Mutating a minibinder against a NUDIX domain protein

The site on this NUDIX domain-containing protein from Acidimicrobiia mixes hydrophobic side chains with arginines, histidines and exposed backbone. A binder has to cover the greasy parts without burying polar groups that then lack a partner.

Target sequence: MTPPLRIRRAARALLLDSDDRVLLVRFEFPTATVWATPGGGQEPGEDDEATLRRELREELGLADVDIGPLVWMRRHVVPFLDGSWDGQRDHIYLVRTAPFEPAPMLSWEELRAERLHELRWWTVDELCSVPVTTHFAPRTLPSLLADLIRDGVPETPIETGI

Starting minibinder, 67 residues: SLFEFDFSDEEREAARELYDEMIEEGKIDEDNITFDQFAYILANFIDLFDEEDPYDSVIFINELLKR

Predicted starting complex, target first:
């Protein structure tokens, strides 16, 4: 009998301002640059809301937001190389806010230790104009965001793929 | 098994060599990830894999999965 899969639970924010710009986090790796939604994995005792509020404070200094509907889901069964997890599910919630200047609770030294190098507001047009060496997580984020802005909040969450 | 992939014989041999080398160098641990799991990762993310920097590519893919 095969034991149950150990799936890491993560919660993230599709954080939009009043001009439909999205706030993304840049991660640097030796071979690539990735822009991703802010958020992270649940800690013991947390649900998605608790996870997201903690991560937004830590990464952005953002508190007291209205967490909107779940809009995107990502699930994979691809093992972590350290053997800790067999896969991950991400729940991405729409969070609308007034424009603000990100002010992370963590120091930039602490953020860089987690590979976080930059926070930036993007328009959809900017996302669609990136060089081929720039990647997103989810990988199709630019088209997913363009669809959401055009069509509004989907009746059921969209499966993003990786 | 759960981790099916479709490699040619040549691709499978190359993946095996990389897996064995990374274990020998202590970059991954055979108790944490089997060859079939490793090969499944490569097959699903081959477009992000840089053969000139194979170790860094595997690390990048692993970190991308967390984001």
């Amino acid at each position: 009998m095969t034991p149950p899969l150990r799936i890491r639970r993560a919660a993230r924010a599709l954080l939009l301002d009043s001009d439909d710009r999205v706030l993304l986090v840049r991660f640097e790796f030796p071979t690539a640059t990735v822009w991703a939604t802010p958020g992270g994995g649940q800690e013991p005792g947390e649900d998605d809301e608790a996870t997201l509020r903690r991560e937004l404070r830590e990464e952005l200094g953002l508190a007291d937001v209205d967490i909107g509907p779940l809009v995107w889901m990502r699930r994979h069964v691809v093992p972590f190389l350290d053997g800790s997890w067999d896969g991950q599910r991400d729940h991405i919630y729409l969070v609308r806010t007034a424009p603000f200047e990100p002010a992370p609770m963590l120091s930039w030294e602490e953020l860089r230790a987690e590979r976080l190098h930059e926070l930036r507001w993007w328009t959809v047009d900017e996302l669609c104009s990136v060089p081929v060496t720039t990647h997103f997580a989810p990988r199709t984020l630019p088209s997913l965001l363009a669809d959401l802005i055009r069509d509004g909040v989907p009746e059921t969450p969209i499966e993003t793929g990786i | 098994s759960l981790f099916e992939f479709d490699f040619s014989d040549e691709e499978r041999e190359a993946a095996r060599e990389l897996y064995d080398e990374m274990i020998e160098e202590g970059k991954i641990d055979e108790d944490n990830i089997t060859f079939d799991q490793f090969a499944y990762i490569l097959a699903n993310f081959i477009d992000l894999f840089d053969e000139e920097d194979p170790y860094d590519s595997v690390i990048f893919i692993n970190e991308l999965l967390k984001r």

All structures and outcomes here are computed predictions, and none is a measurement. Each round mutates the parent sequence, the best design so far, which is replaced only when a variant ranks better.

Round 1 combines F3I, L48N and K66Y. Binder F3 grazes target V77, L48 rests on target H135 and R139, and K66 lies against target F80 while its backbone hydrogen-bonds to R12 and Q88. The variant ranks far worse. It cannot be placed reliably on the target, so no contact explains the drop.

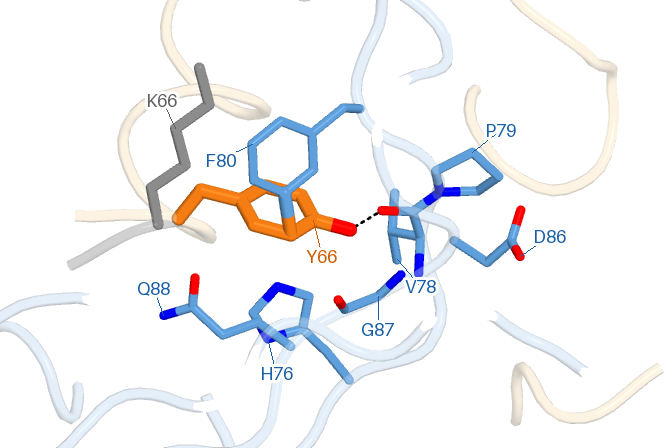
K66Y, with the old side chain gray, the new one orange and target residues, including H76, F80 and Q88, blue. These views use one predicted model apiece and draw its polar contacts as dashes; a bond that most other predictions lack is treated as absent in the text.

Round 2 makes L42V in helix 2, where the leucine has no lasting target contact. The ranking is essentially unchanged, and the parent sequence stays. The valine also sits outside the interface, though binder N62 picks up target F80.

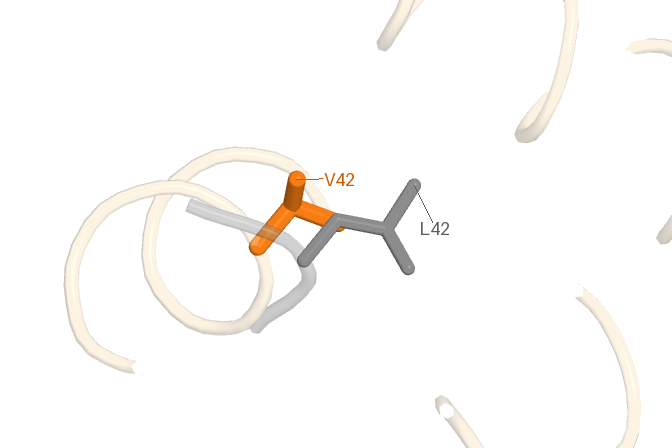
L42V, with no target residue near enough to draw.

Round 3 pairs L48Q with F60I. Binder L48 touches target H135 and R139, and F60, in helix 3, covers target F29, A32 and V34. This is a poorer predicted binder, with an uncertain binding position. Isoleucine may cover that hydrophobic patch less well than a ring, but neither mutation is isolated.

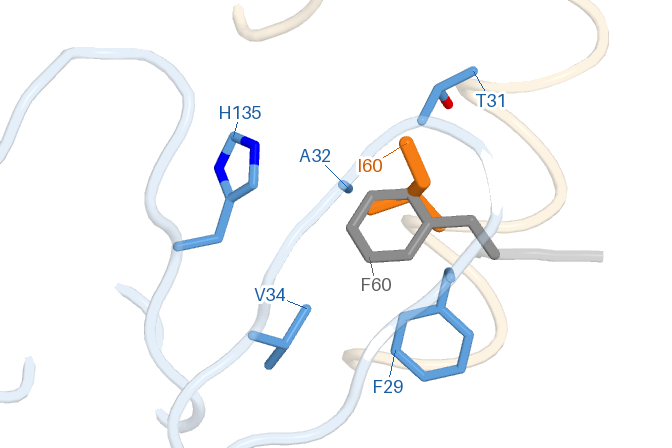
F60I beside target F29, A32, V34 and H135.

Round 4 tries F45M and L48T. Binder F45, in helix 2, meets target I162, and loop residue L48 meets target H135 and R139. The pair ranks worse. No dependable complex emerges to show why.

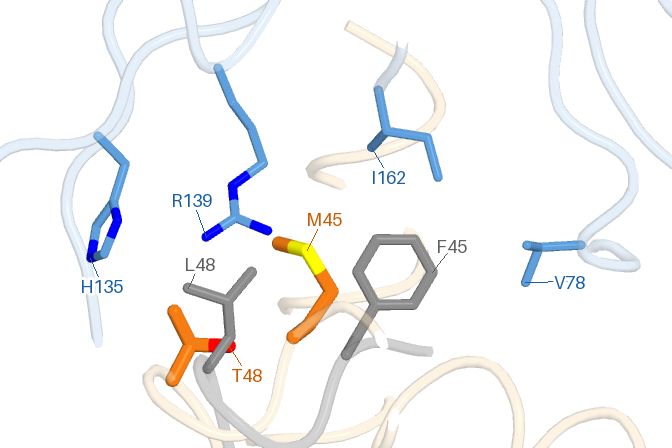
F45M and L48T near target V78, H135, R139 and I162.

Round 5 makes Y55K in helix 3, replacing a tyrosine with no persistent target contact. The variant ranks better and becomes the parent sequence. The lysine makes no stable contact either, but binder I33 now reaches target L81, and F60 reaches target H135. The benefit is presumably indirect, perhaps a shift in how the binder sits.

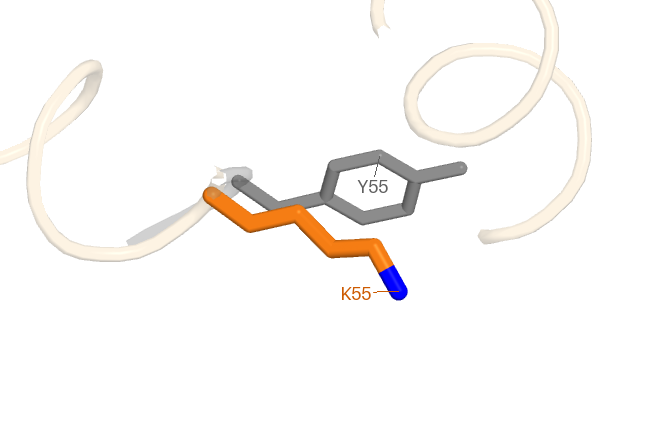
Y55K, with no target residue within drawing distance.

Round 6 changes helix 2 with Q37K and F45Y. Binder Q37 lies on target P79, and F45 on target V78 and I162. The result is a better predicted binder, and both mutations are kept. K37 retains P79 and forms a salt bridge with target D86, despite the nearby positive charge of target R6. Y45 keeps the ring's contacts and adds target R139, while binder L65 loses I162. Either the charge pair or the more polar ring could account for the gain.

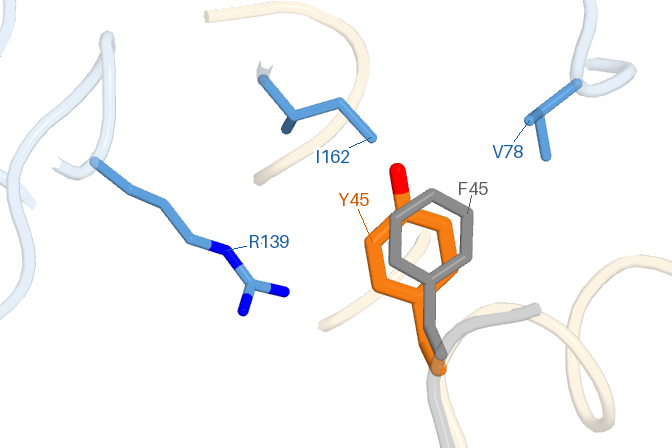
F45Y with target V78, R139 and I162.

Round 7 tests F3M near the binder's N-terminus, where the ring now rests on target P79. It ranks worse. Methionine finds no lasting contact, which suggests that a flat ring suits the proline better than a flexible chain does.

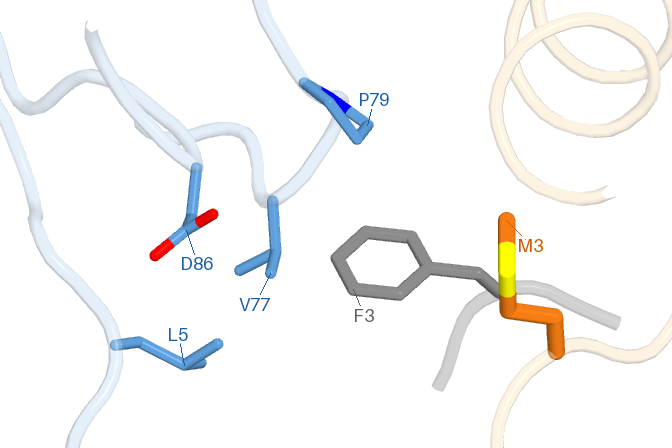
F3M near target L5, V77, P79 and D86.

Round 8 brings together L48Q, I59L and E63A. Binder L48 touches target R139, while in helix 3, I59 grazes target R115 and E63 lies along target F29 and R115. The variant is a poorer predicted binder. Q48 and L59 make only glancing contacts, and A63 keeps F29 but loses R115. Binder R67 gains a salt bridge with target E59. Removing a negative side chain beside an arginine is one plausible cost.

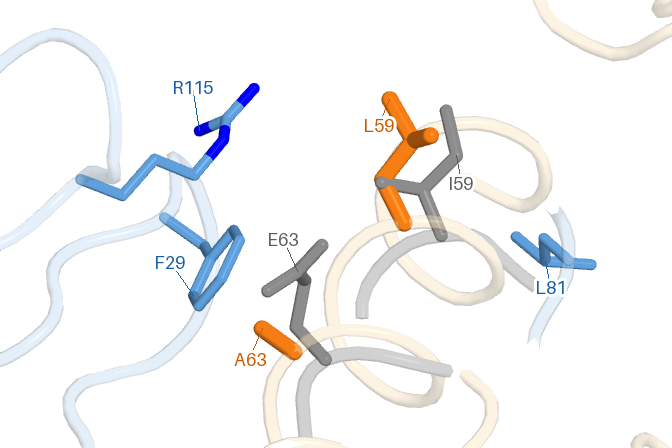
E63A and I59L with target F29, L81 and R115.

Round 9 couples E63A with L65Q. Binder E63 contacts target F29 and R115. L65, late in helix 3, sits on target H76 and V78, and its backbone hydrogen-bonds to R74 and H76. This combination ranks worse. A63 again loses R115, and Q65 shifts to touch target F80 and bond to the backbone of V78 and P79. Among other rearrangements, binder K66 gains a salt bridge with target D82, but K37 loses its own with D86, and N62 loses its hydrogen bond to the backbone of target L81. The losses may outweigh the gains.

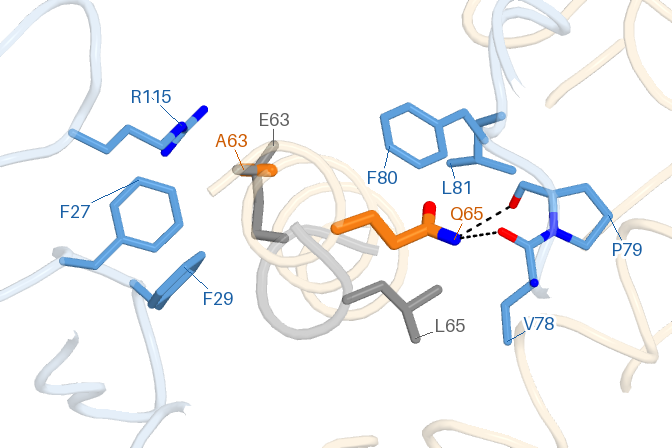
L65Q and E63A among target F29, V78, P79, F80 and R115.

Round 10 makes two conservative mutations, I33V and R67K. Binder loop residue I33 touches target L81, and the terminal R67 lies on target F27 with its backbone bonded to R74. The variant ranks far worse. V33 leaves L81 and only brushes target F80, whereas K67 keeps F27 and hydrogen-bonds to target R12 and E114 instead of R74. Either the shorter hydrophobic chain or the missing guanidinium group could be responsible.

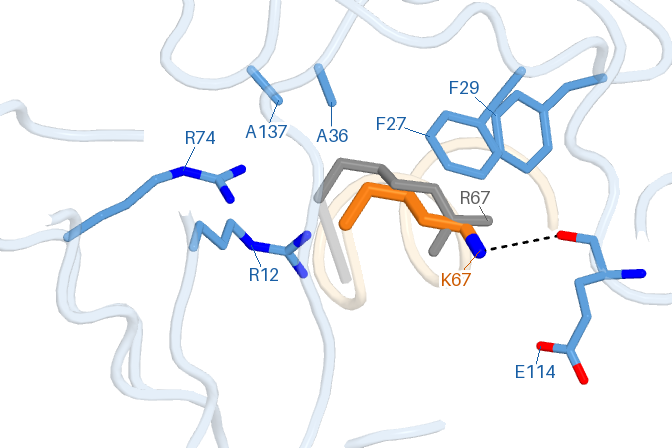
R67K with target R12, F27, R74 and E114.

Round 11 alters helix 3 with N62E, E63Y and K66W. Binder N62 touches target L81 and bonds to its backbone, E63 meets target F29 and R115, and K66 meets target F80, R12 and Q88. This is a much poorer predicted binder. The new rings add target F27 and H76, but E62 loses the hydrogen bond, binder D53 leaves target T31, and R67 loses its bond to target R74. A charged glutamate cannot donate a hydrogen bond as asparagine can, and the bulky rings may also displace the helix.

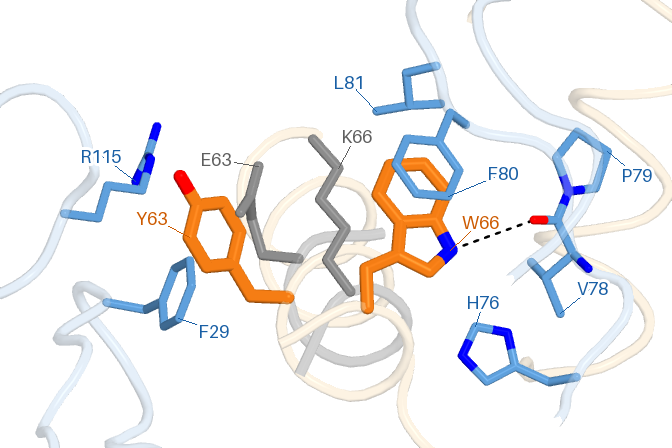
K66W and E63Y beside target F29, H76, F80 and R115.

Round 12 combines L48Q, I59L and L65Q. Binder L48 rests on target R139, I59 brushes target R115, and L65 lies on target H76 and V78 with backbone bonds to R74 and H76. The variant ranks better, and all three mutations enter the parent sequence. Q48 has no stable contact and L59 only grazes target L81. Q65 fits against target H76, V78, F80 and I162, bonds through its backbone to H76 and Q88, and reaches the backbone of V78 with its side chain. Binder L2 and F3 gain contacts, while the losses include the salt bridge from binder D47 to target R139.

Glutamine at 65 plausibly helps by supplying both packing and a polar partner, though it is never tested alone. All three mutations appeared earlier in variants that ranked worse and carried E63A, so either that alanine was the liability or they depend on one another.

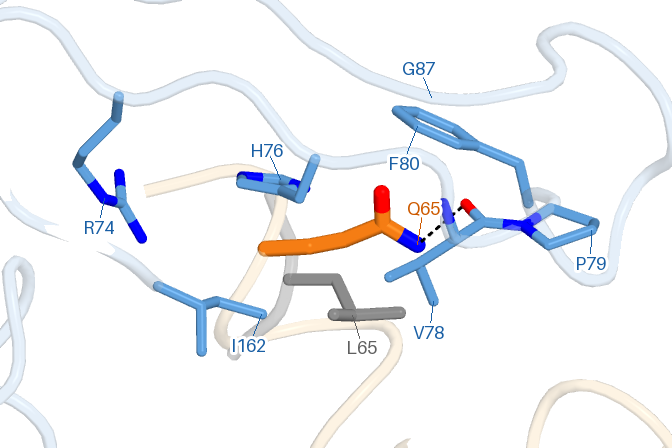
L65Q among target H76, V78, F80 and I162.

Round 13 tries S57A and E63A. Binder S57 has no regular target partner, and E63 now touches just target F29. The pair ranks worse. A57 remains off the interface, A63 keeps F29, and the backbone of binder Q48 gains a bond to target R139. These contacts do not explain the decline, although lost negative charge near an arginine-rich site might.

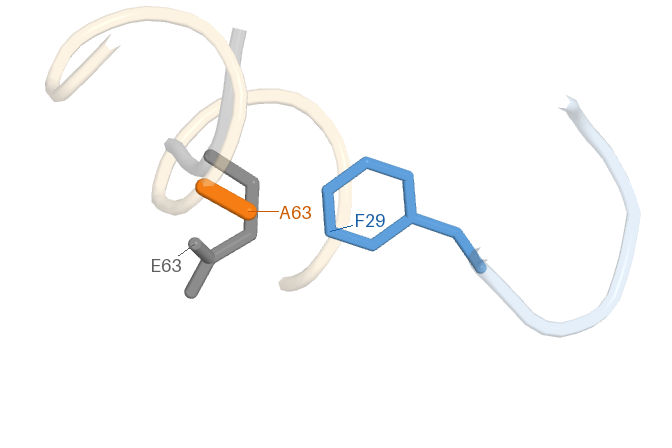
E63A next to target F29.

Round 14 makes V58I and E63L, at helix 3 positions that touch target L81 and F29, respectively. The variant is a far poorer predicted binder. Both contacts survive and binder Q48 again bonds to target R139, but R67 loses its backbone bond to target R74. Crowding at 58 or loss of the glutamate could be the cause.

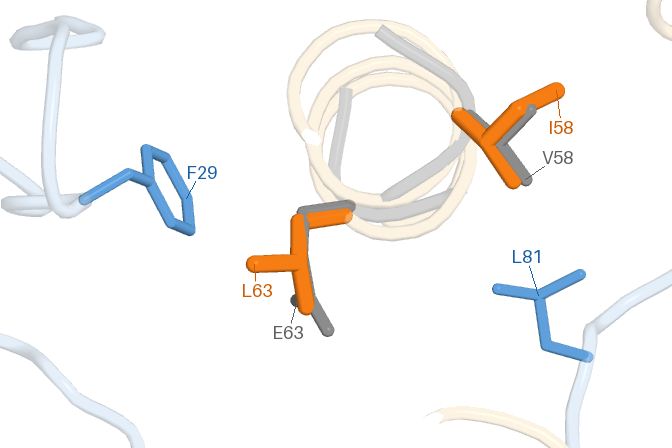
E63L and V58I with target F29 and L81.

Round 15 tests F60V alone, replacing the ring that spans target A32, V34 and H135. It ranks worse. Valine touches target F29 and A32 but misses V34 and H135, so it is probably too small for the patch. New contacts elsewhere, including binder F49 on H135, apparently do not compensate.

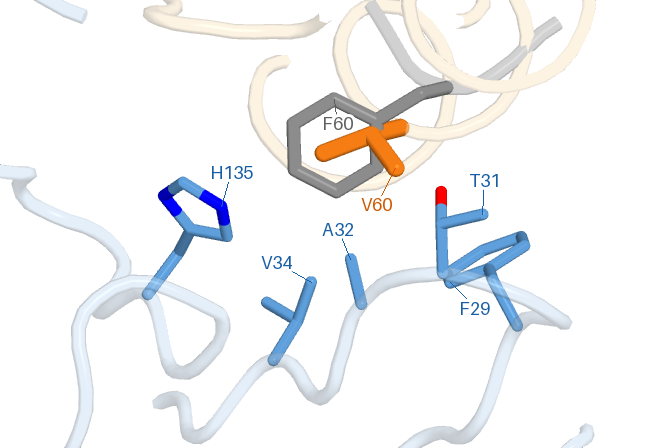
F60V facing target F29, A32, V34 and H135.

Round 16 pairs F3Y with F60V. Binder F3 nestles among target L5, V77, P79 and D86, and F60 covers target A32, V34 and H135. The result is a poorer predicted binder. V60 behaves as before, Y3 retains only P79, and binder L2 loses target T2 and L5. The hydroxyl may unsettle the N-terminus, but F60V already ranks worse by itself.

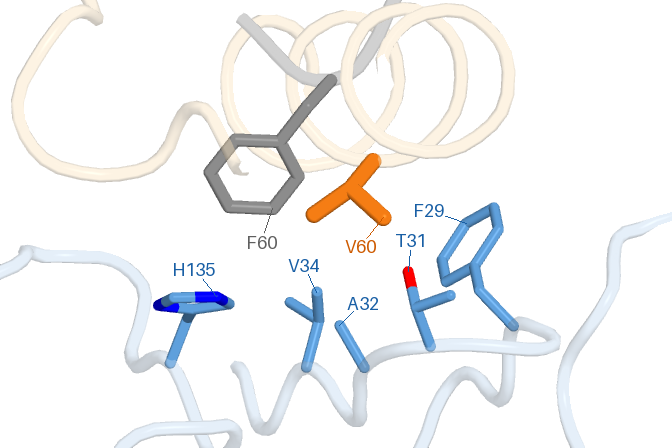
F60V with target F29, T31, A32, V34 and H135.

The best design is the one from round 12, carrying Q37K, F45Y, L48Q, Y55K, I59L and L65Q. It ranks far better than the start, and its interface is predicted with confidence.

Final sequence: SLFEFDFSDEEREAARELYDEMIEEGKIDEDNITFDKFAYILANYIDQFDEEDPKDSVLFINELQKR

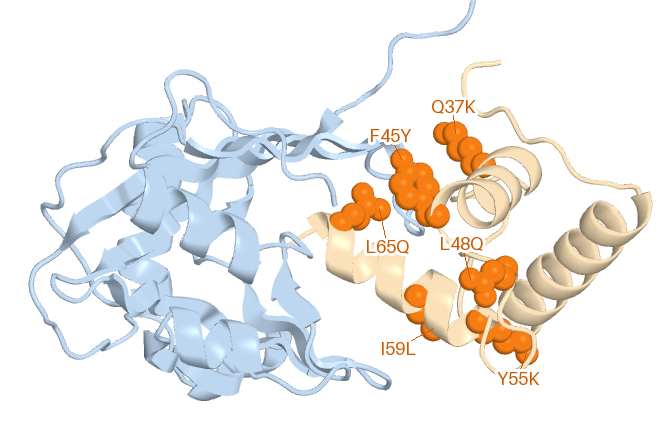
The whole final complex, with the target pale blue, the binder pale orange and side chains that differ from the start as orange spheres.

The predictions favor a binder that covers the target's V77 to L81 stretch with hydrophobic side chains while hydrogen-bonding to its backbone. Binder F3, I33, I41, Y45 and V58 provide much of the cover, and Y40, N62 and Q65 provide the bonds. They also favor phenylalanine at 60 over target V34 and H135, glutamate at 63, lysine at 37 beside target D86, and lysine at 55 away from the interface. Binder residues 64 to 67 offer their backbone to target R12, R74, H76 and Q88.

The clearest changes to avoid are methionine at 3 and valine at 60, each of which removes a ring and ranks worse on its own. With less certainty, because these mutations came in groups, the predictions also disfavor replacing E63, N62 or R67, shortening I33, enlarging V58 and putting an aromatic ring at 66.